The surface this antibody Fv covers belongs to a putative transcriptional regulator from Halobacteroidaceae. On one side, helices present a pair of aspartates among small hydrophobic and polar side chains. On the other, strands and their connecting loop carry two lysines, an arginine and a tryptophan.

The target sequence: MKEKIEDTVPLLKALADERRLQIINLLSCGKMCVCDLTDNLEISQPNMSHHLKVLKNAGLIKATKRGKWVDYELDNERIKELQKNLDFMVTKQPHQPDLEKSNC

The starting Fv: VH: QVQLVQSGAEVKKPGSSVKVSCKASGGSFNSSDFSWVRQAPGQGLEYLGWIVPITGSTKYNEKFKGRVTITADKSTSTAYMELSSLRSEDTAVYYCARNIQTPRGKDSEDYWGQGTMVTVSS VL: DVVMTQSPLSLPVTLGQPASISCRSSQSLVDKIGINQLYWFQQRPGQSPRRLIYKASNRDSGVPDRFSGSGSGTDFTLKISRVEAEDVGVYYCMQAIQEIETFGQGTKLEIK

In silico complex, binder last:
């Protein structure tokens, strides 16, 4: 439980921004460079680079070099881990029969 | 539609510098990279470097040992190449080339300027 | 240090006949996602270069279908199925696997 919380907090902090959620939503459609993202969002280029860095450092997106350009895409495995961690935290676990005291 | 227009021919003395401009019209400047390629008389093509203006990323051919500087100005849609410490062997036609990414970068469009003759002579 | 070697360097061809230009690289041009970073350019007499083929085998818009690119890894070929008078010029292959692109020496295509 403690490790799942520690792993999850940075991901939630990185997602706690309207623009970063919009970036995540666009990237669900496939790989995009800064040019694609800038064409679809009302975000200045310096702010776009900041948001992409925050998402990348959290591991929510991957960057792949394509010649002179960098393409970004969702890290689907990392997103699935977040979903599983959240589900685990909010799903009641079975009590052990031999406990004198229930924490639930 | 898309057009690249380069600055006019130049005659330079050894040891001086030259700055060639490349004005782009049409197409998305934000989806573009700009490259500079030269061709000495009767010779092949040689790459000097490139810039991606939206990110500011640049790379230069190490052959030129820092004599090349490539910049871009979005407000004028113009790319620049400056070559310093000119030598007679720098006499060449200098081309700008523009590569415009299509959405998602699966394809691209490639455009070239008309070339700029730079002559270096004593 | 990718060296690009073209052959032949001079290619006289009879009008209407096929032409084939070879390009060999000193290293594989396949990138990390499996794409061949090899490009073909045409330079007609007195004109700027024009890209014909990108990523080894894809024709640019407006390039006639008599031009085709093939090959993978280190060996690549540009073919013209039926040479026309307007095809006279110099053809260059170019690698883009490294940060700075390099061209082959060029192949001069002439009509006999």
């Amino acid at each position: 439980m403690k490790e799942k919380i520690e792993d999850t907090v940075p991901l939630l902090k990185a997602l706690a921004d309207e623009r970063r959620l919009q970036i995540i939503n666009l990237l669900s459609c496939g790989k995009m460079c800064v040019c694609d993202l800038t064409d679809n969002l009302e975000i200045s280029q310096p702010n776009m680079s900041h948001h992409l860095k925050v998402l990348k450092n959290a591991g929510l997106i991957k960057a792949t070099k394509r010649g002179k350009w960098v393409d970004y895409e969702l890290d689907n495995e990392r997103i699935k881990e977040l979903q599983k961690n959240l589900d685990f935290m909010v799903t009641k676990q079975p009590h052990q029969p031999d406990l004198e005291k229930s924490n639930c | 539609q898309v057009q690249l227009v380069q600055s006019g021919a130049e005659v330079k003395k050894p040891g001086s510098s030259v700055k060639v401009s490349c004005k782009a019209s049409g197409g998305s400047f934000n989806s573009s990279d700009f490259s500079w390629v030269r061709q000495a008389p009767g010779q092949g093509l040689e790459y000097l470097g490139w810039i991606v203006p939206i990110t500011g990323s640049t790379k230069y051919n190490e052959k030129f040992k820092g004599r090349v500087t490539i910049t871009a100005d979005k407000s004028t849609s113009t790319a620049y190449m400056e070559l310093s410490s000119l030598r007679s062997e720098d006499t060449a036609v200098y081309y700008c080339a523009r590569n415009i990414q299509t959405p998602r970068g699966k394809d691209s469009e490639d455009y070239w300027g008309q070339g700029t003759m730079v002559t270096v002579s004593s | 240090d990718v060296v690009m070697t073209q052959s032949p360097l001079s290619l006289p061809v009879t009008l209407g006949q096929p032409a084939s230009i070879s390009c060999r690289s000193s290293q594989s041009l396949v990138d990390k996602i499996g794409i061949n970073q090899l490009y073909w350019f045409q330079q007609r007499p007195g004109q700027s270069p024009r890209r014909l083929i990108y990523k080894a085998s894809n024709r640019d818009s407006g390039v006639p279908d008599r031009f085709s690119g093939s090959g993978s890894g280190t060996d690549f070929t540009l073919k013209i199925s039926r040479v026309e008078a307007e095809d006279v010029g110099v053809y260059y292959c170019m690698q883009a696997i490294q940060e700075i692109e390099t061209f082959g020496q060029g192949t001069k295509l002439e009509i006999k």

All structures and binding effects here were predicted by computer, and none was measured in an experiment. Residues are numbered sequentially along each chain, without an antibody numbering scheme. Binder residues are labelled VH or VL, and the rest belong to the target. Each variant was built on and compared with the template, the best design up to that point.

The first variant combined VH proline 103 to leucine with VL glutamate 101 to methionine, and was predicted to bind far more loosely than the starting template. VH Pro103 had only grazed the target's Asp36, while VL Glu101 had formed a salt bridge with its Lys68. Losing that charge pair was a plausible cause, but the variant gave no reliable bound structure, and the changes were never separated.

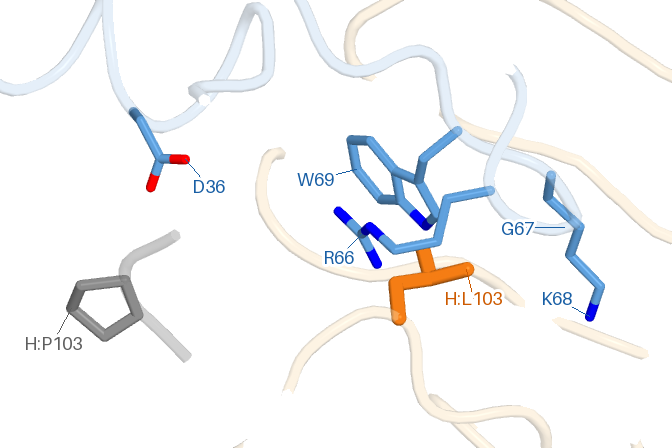
VH proline 103 to leucine, overlaid on the template's pose, with the old side chain gray, the new one orange and target residues including Asp36 and Arg66 blue. Dashes in these pictures mark polar contacts in a single prediction; the text follows the consensus of the predictions, so the two can differ.

After VH aspartate 33 to isoleucine, the predicted affinity was lower. This CDR-H1 aspartate had rested against Lys68, paired with its charge and hydrogen-bonded to Trp69. An isoleucine side chain could supply neither polar interaction, which probably explained the drop.

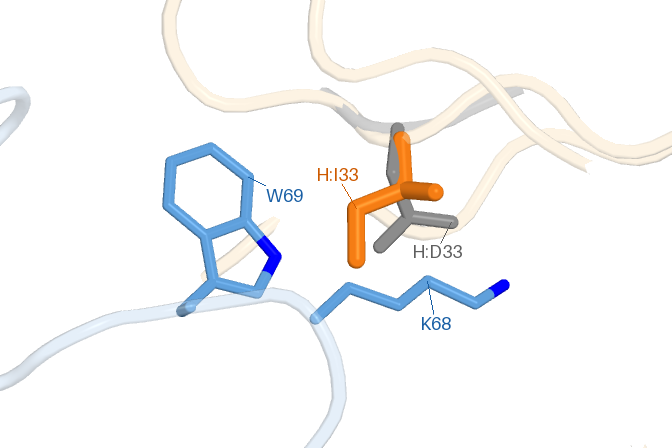
VH aspartate 33 to isoleucine, overlaid on the template's pose beside Lys68 and Trp69.

Changing VH isoleucine 54 to serine gave a binder computed to be looser than the template. From CDR-H2, the isoleucine had nestled against Val34, Gln45 and Trp69, with its backbone hydrogen-bonded to Gln45. Serine could keep a backbone bond in principle, but likely offered too little nonpolar surface.

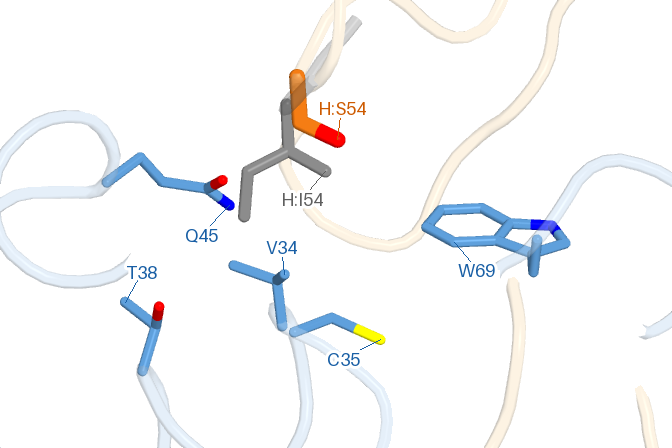
VH isoleucine 54 to serine, with Val34, Gln45 and Trp69.

With VH serine 32 to threonine and VH tryptophan 50 to tyrosine in place, the modelled binder fell far behind the template. VH Ser32 had only brushed Trp69, whereas VH Trp50 had lain against Lys68. A smaller ring may have supported the lysine's long side chain less well, though the threonine could also have contributed.

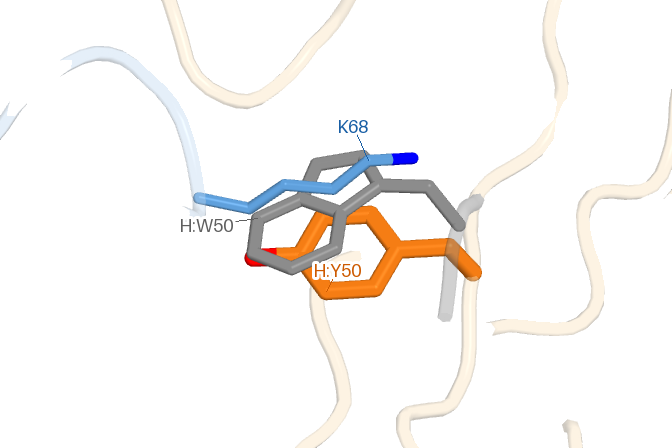
VH tryptophan 50 to tyrosine, next to Lys68.

VH isoleucine 54 to alanine was expected to weaken the complex. Alanine kept the position nonpolar, but a lone methyl group could hardly span Val34, Gln45 and Trp69 as isoleucine had. Together with the serine result, this suggested that size and shape mattered here.

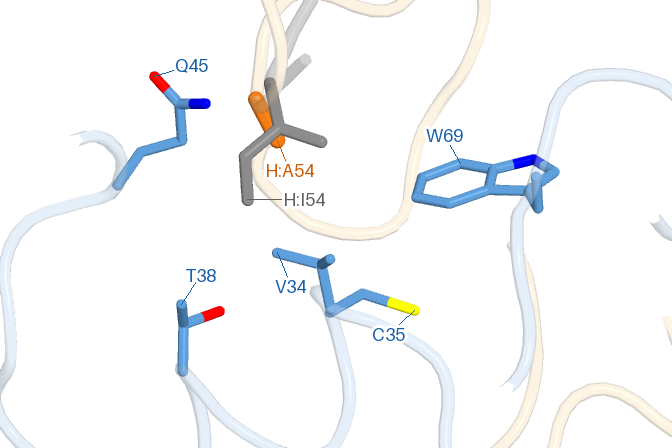
VH isoleucine 54 to alanine, with Val34, Gln45 and Trp69.

Next came VH asparagine 30 to isoleucine with VH serine 32 to leucine, and the result was a much looser binder in the prediction. Both original CDR-H1 residues had skimmed Trp69, and VH Asn30 had also grazed Cys35. Such faint contacts did not explain the loss, and the variant could not be placed with confidence.

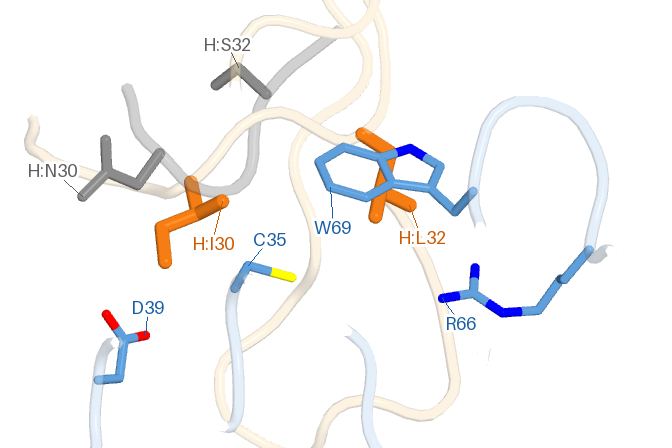
VH asparagine 30 to isoleucine and serine 32 to leucine, overlaid on the template's pose near Cys35 and Trp69.

After VH glutamine 101 to tryptophan, the computed affinity was far lower. This CDR-H3 glutamine had done two jobs, hydrogen-bonding to Arg66 and leaning on Trp69. Tryptophan lacked the amide oxygen that suits an arginine partner, and its rings may have been too large for the space.

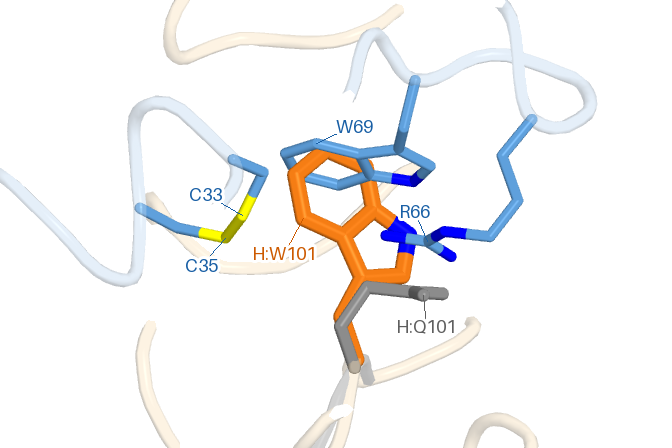
VH glutamine 101 to tryptophan, overlaid on the template's pose near Arg66 and Trp69.

The variant carrying VH isoleucine 54 to asparagine was predicted to bind far more loosely. Asparagine was close to isoleucine in size, yet cost more than serine or alanine had. Tucking a polar amide against Val34 and Trp69 may have been worse than leaving a gap.

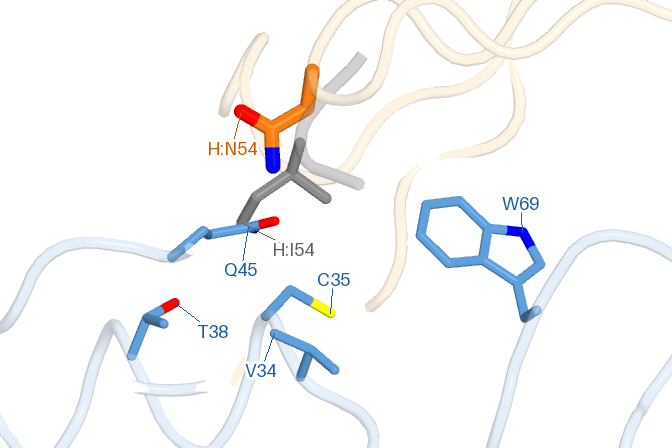
VH isoleucine 54 to asparagine, with Val34, Gln45 and Trp69.

With VH aspartate 33 to tyrosine and VH glycine 105 to aspartate, the binder was predicted to underperform the template. The first change removed the charge facing Lys68. The second added a side chain where the CDR-H3 backbone had hydrogen-bonded to Arg66, possibly restricting the loop's shape. Either could have been responsible.

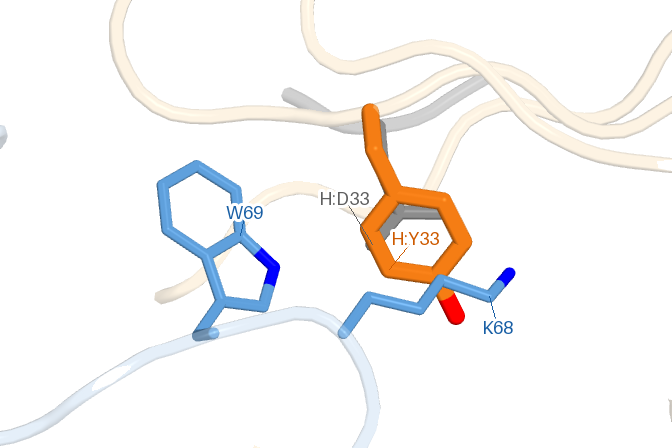
VH aspartate 33 to tyrosine, overlaid on the template's pose beside Lys68 and Trp69.

VL isoleucine 33 to aspartate was expected to strengthen the complex, and this variant became the template. The CDR-L1 isoleucine had scarcely reached Lys31, and the aspartate made no consistent target contact. A negative charge near a lysine may have helped at a distance, but direct contacts did not account for the gain.

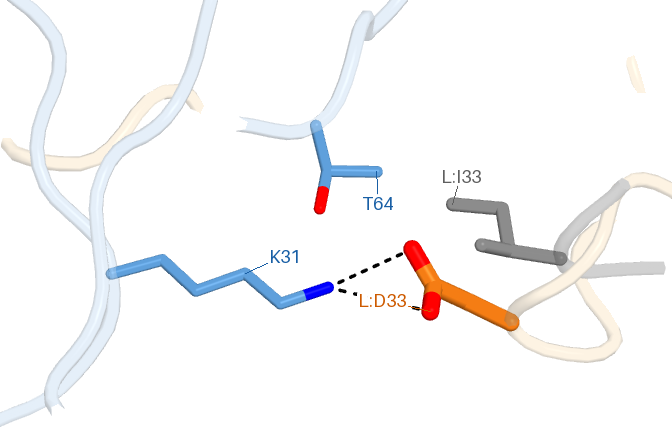
VL isoleucine 33 to aspartate, with Lys31 and Thr64.

The next variant paired VH serine 32 to isoleucine with VH aspartate 33 to isoleucine, and was modelled as a far looser binder than the new template. It gave up the aspartate's polar links to Lys68 and Trp69. That change had already hurt on its own, and replacing the small serine at the edge of Trp69 may have compounded it.

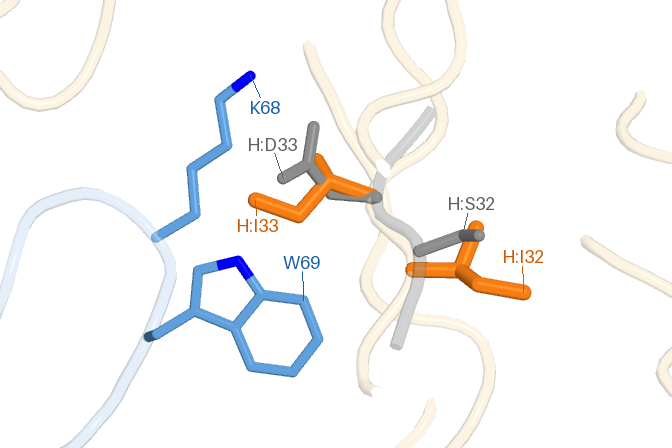
VH serine 32 and aspartate 33, each changed to isoleucine, overlaid on the template's pose beside Lys68 and Trp69.

After VH serine 31 to arginine, the predicted affinity was higher, and the change was carried forward. Serine had made only glancing contact with Cys35, Asp39 and Trp69. Arginine stretched along Cys35 and Asp36 and formed salt bridges with both Asp36 and Asp39. Its length and positive charge seemed well matched to this acidic helix.

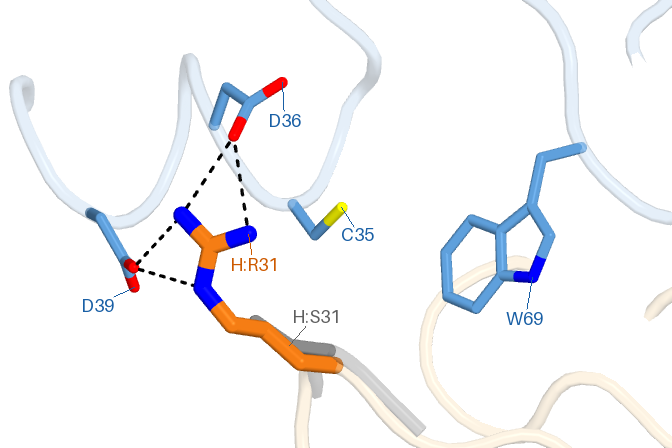
VH serine 31 to arginine, with Cys35, Asp36 and Asp39.

Changing VH threonine 55 to tyrosine gave a binder computed to be about on par with the template, so it was not kept. The CDR-H2 threonine had just brushed Val34 and Gln45. Tyrosine settled against Val34, Trp69 and Val70 and hydrogen-bonded to the Val70 backbone. Elsewhere, VH Ile54 gained packing against Gln45, and VL Lys32 a hydrogen bond to the Lys65 backbone. Why these additions brought no benefit was unclear.

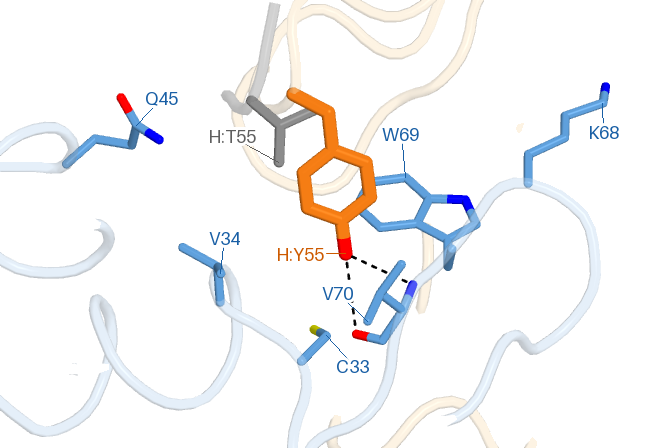
VH threonine 55 to tyrosine, with Val34, Trp69 and Val70.

With VH asparagine 30 to phenylalanine in place, the modelled binder fell well short of the template. The asparagine had sat on the fringe of Cys35 and Trp69. Phenylalanine instead met Val34, Thr38, Gln45, Met48 and Ser49, and the binder shifted on the target. The ring may have found its own site at the expense of the wider fit.

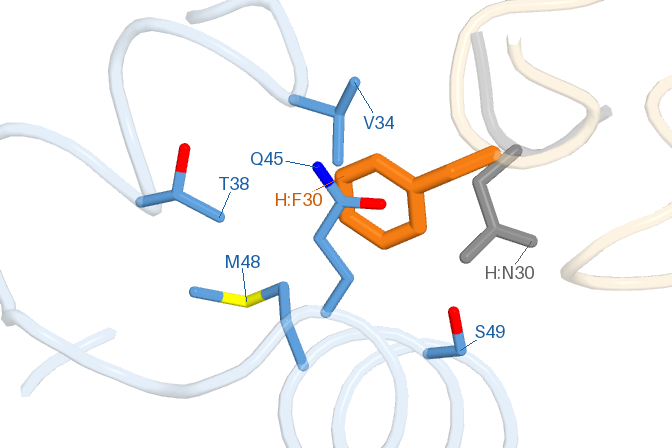
VH asparagine 30 to phenylalanine, with the template overlaid on the new pose near Val34, Thr38, Gln45, Met48 and Ser49.

VH tryptophan 50 to methionine was expected to weaken the complex greatly. No dependable bound structure emerged, but a flexible chain was probably a poor substitute for the broad, flat ring that had supported Lys68. Hydrophobicity alone did not seem to be enough.

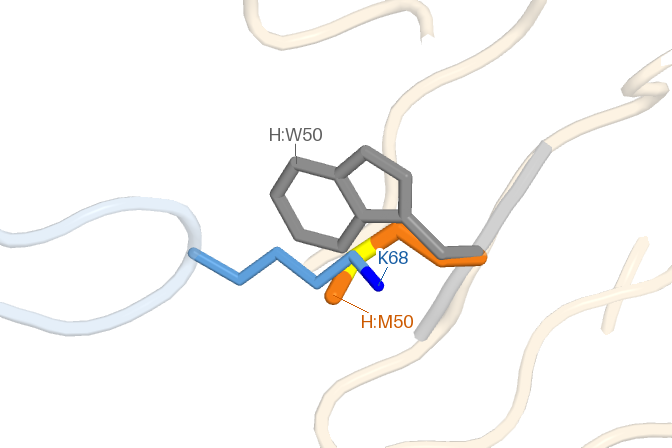
VH tryptophan 50 to methionine, overlaid on the template's pose beside Lys68.

Then came VH threonine 55 to methionine with VH aspartate 107 to glycine, giving a binder predicted to be tighter, and both changes entered the template. Methionine traded threonine's light touch on Val34 and Gln45 for packing against Trp69 and Val70. VH position 107, in CDR-H3, had no stable target contact before or after. The added nonpolar contact may have helped, but so might the altered charge or flexibility of CDR-H3.

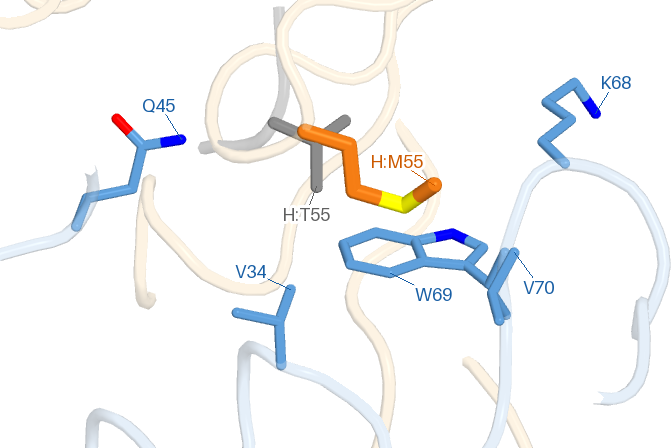
VH threonine 55 to methionine, with Val34, Gln45, Trp69 and Val70.

After VH valine 52 to glutamate, the computed affinity was far lower. The CDR-H2 valine had pressed against Lys68 and Trp69, while glutamate kept only Trp69 and formed no salt bridge with the lysine. VH Ile54 lost Trp69, VH Met55 moved from Trp69 and Val70 to Val34 and Ser49, and VH Gln101 picked up Cys35. A charge here apparently unsettled the surrounding hydrophobic cluster.

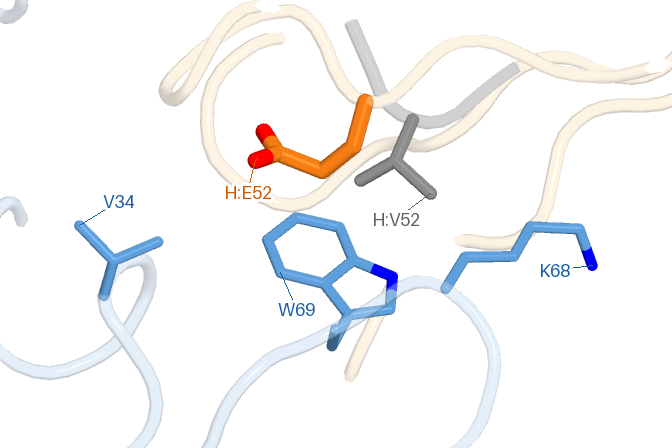
VH valine 52 to glutamate, with Val34, Lys68 and Trp69.

The best design overall carried VL isoleucine 33 to aspartate, VH serine 31 to arginine, VH threonine 55 to methionine and VH aspartate 107 to glycine. It was predicted to bind far better than the starting Fv, with a confidently modelled interface.

Its sequence: VH: QVQLVQSGAEVKKPGSSVKVSCKASGGSFNRSDFSWVRQAPGQGLEYLGWIVPIMGSTKYNEKFKGRVTITADKSTSTAYMELSSLRSEDTAVYYCARNIQTPRGKGSEDYWGQGTMVTVSS VL: DVVMTQSPLSLPVTLGQPASISCRSSQSLVDKDGINQLYWFQQRPGQSPRRLIYKASNRDSGVPDRFSGSGSGTDFTLKISRVEAEDVGVYYCMQAIQEIETFGQGTKLEIK

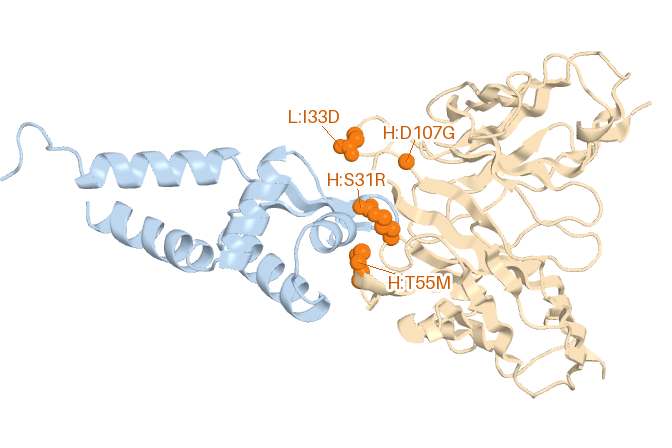
The final complex, with the target pale blue, the binder pale orange and side chains that differ from the start as orange spheres.

For this target, the predictions favored a binder built around Lys68 and Trp69. That meant a broad aromatic ring at VH Trp50, a compact nonpolar side chain at VH Val52, and acidic residues at VH Asp33 and VL Glu101, which in the final model hydrogen-bonded to Trp69 and paired with Lys68, respectively. Nearby, the amide of VH Gln101 engaged Arg66, and VL Glu99 formed a salt bridge with Lys65.

On the helical side, they favored a substantial hydrophobic residue at VH Ile54 against Val34 and Gln45, and a long, positive one at VH Arg31 for Asp36 and Asp39. At the margins, VL Asp33 was preferred to isoleucine, and VH Met55 did well in combination with VH Gly107. The predictions argued against small or polar residues at VH 54, glutamate at VH 52, losing the acid at VH 33 or the tryptophan at VH 50, and bulky aromatics at VH 30 or VH 101.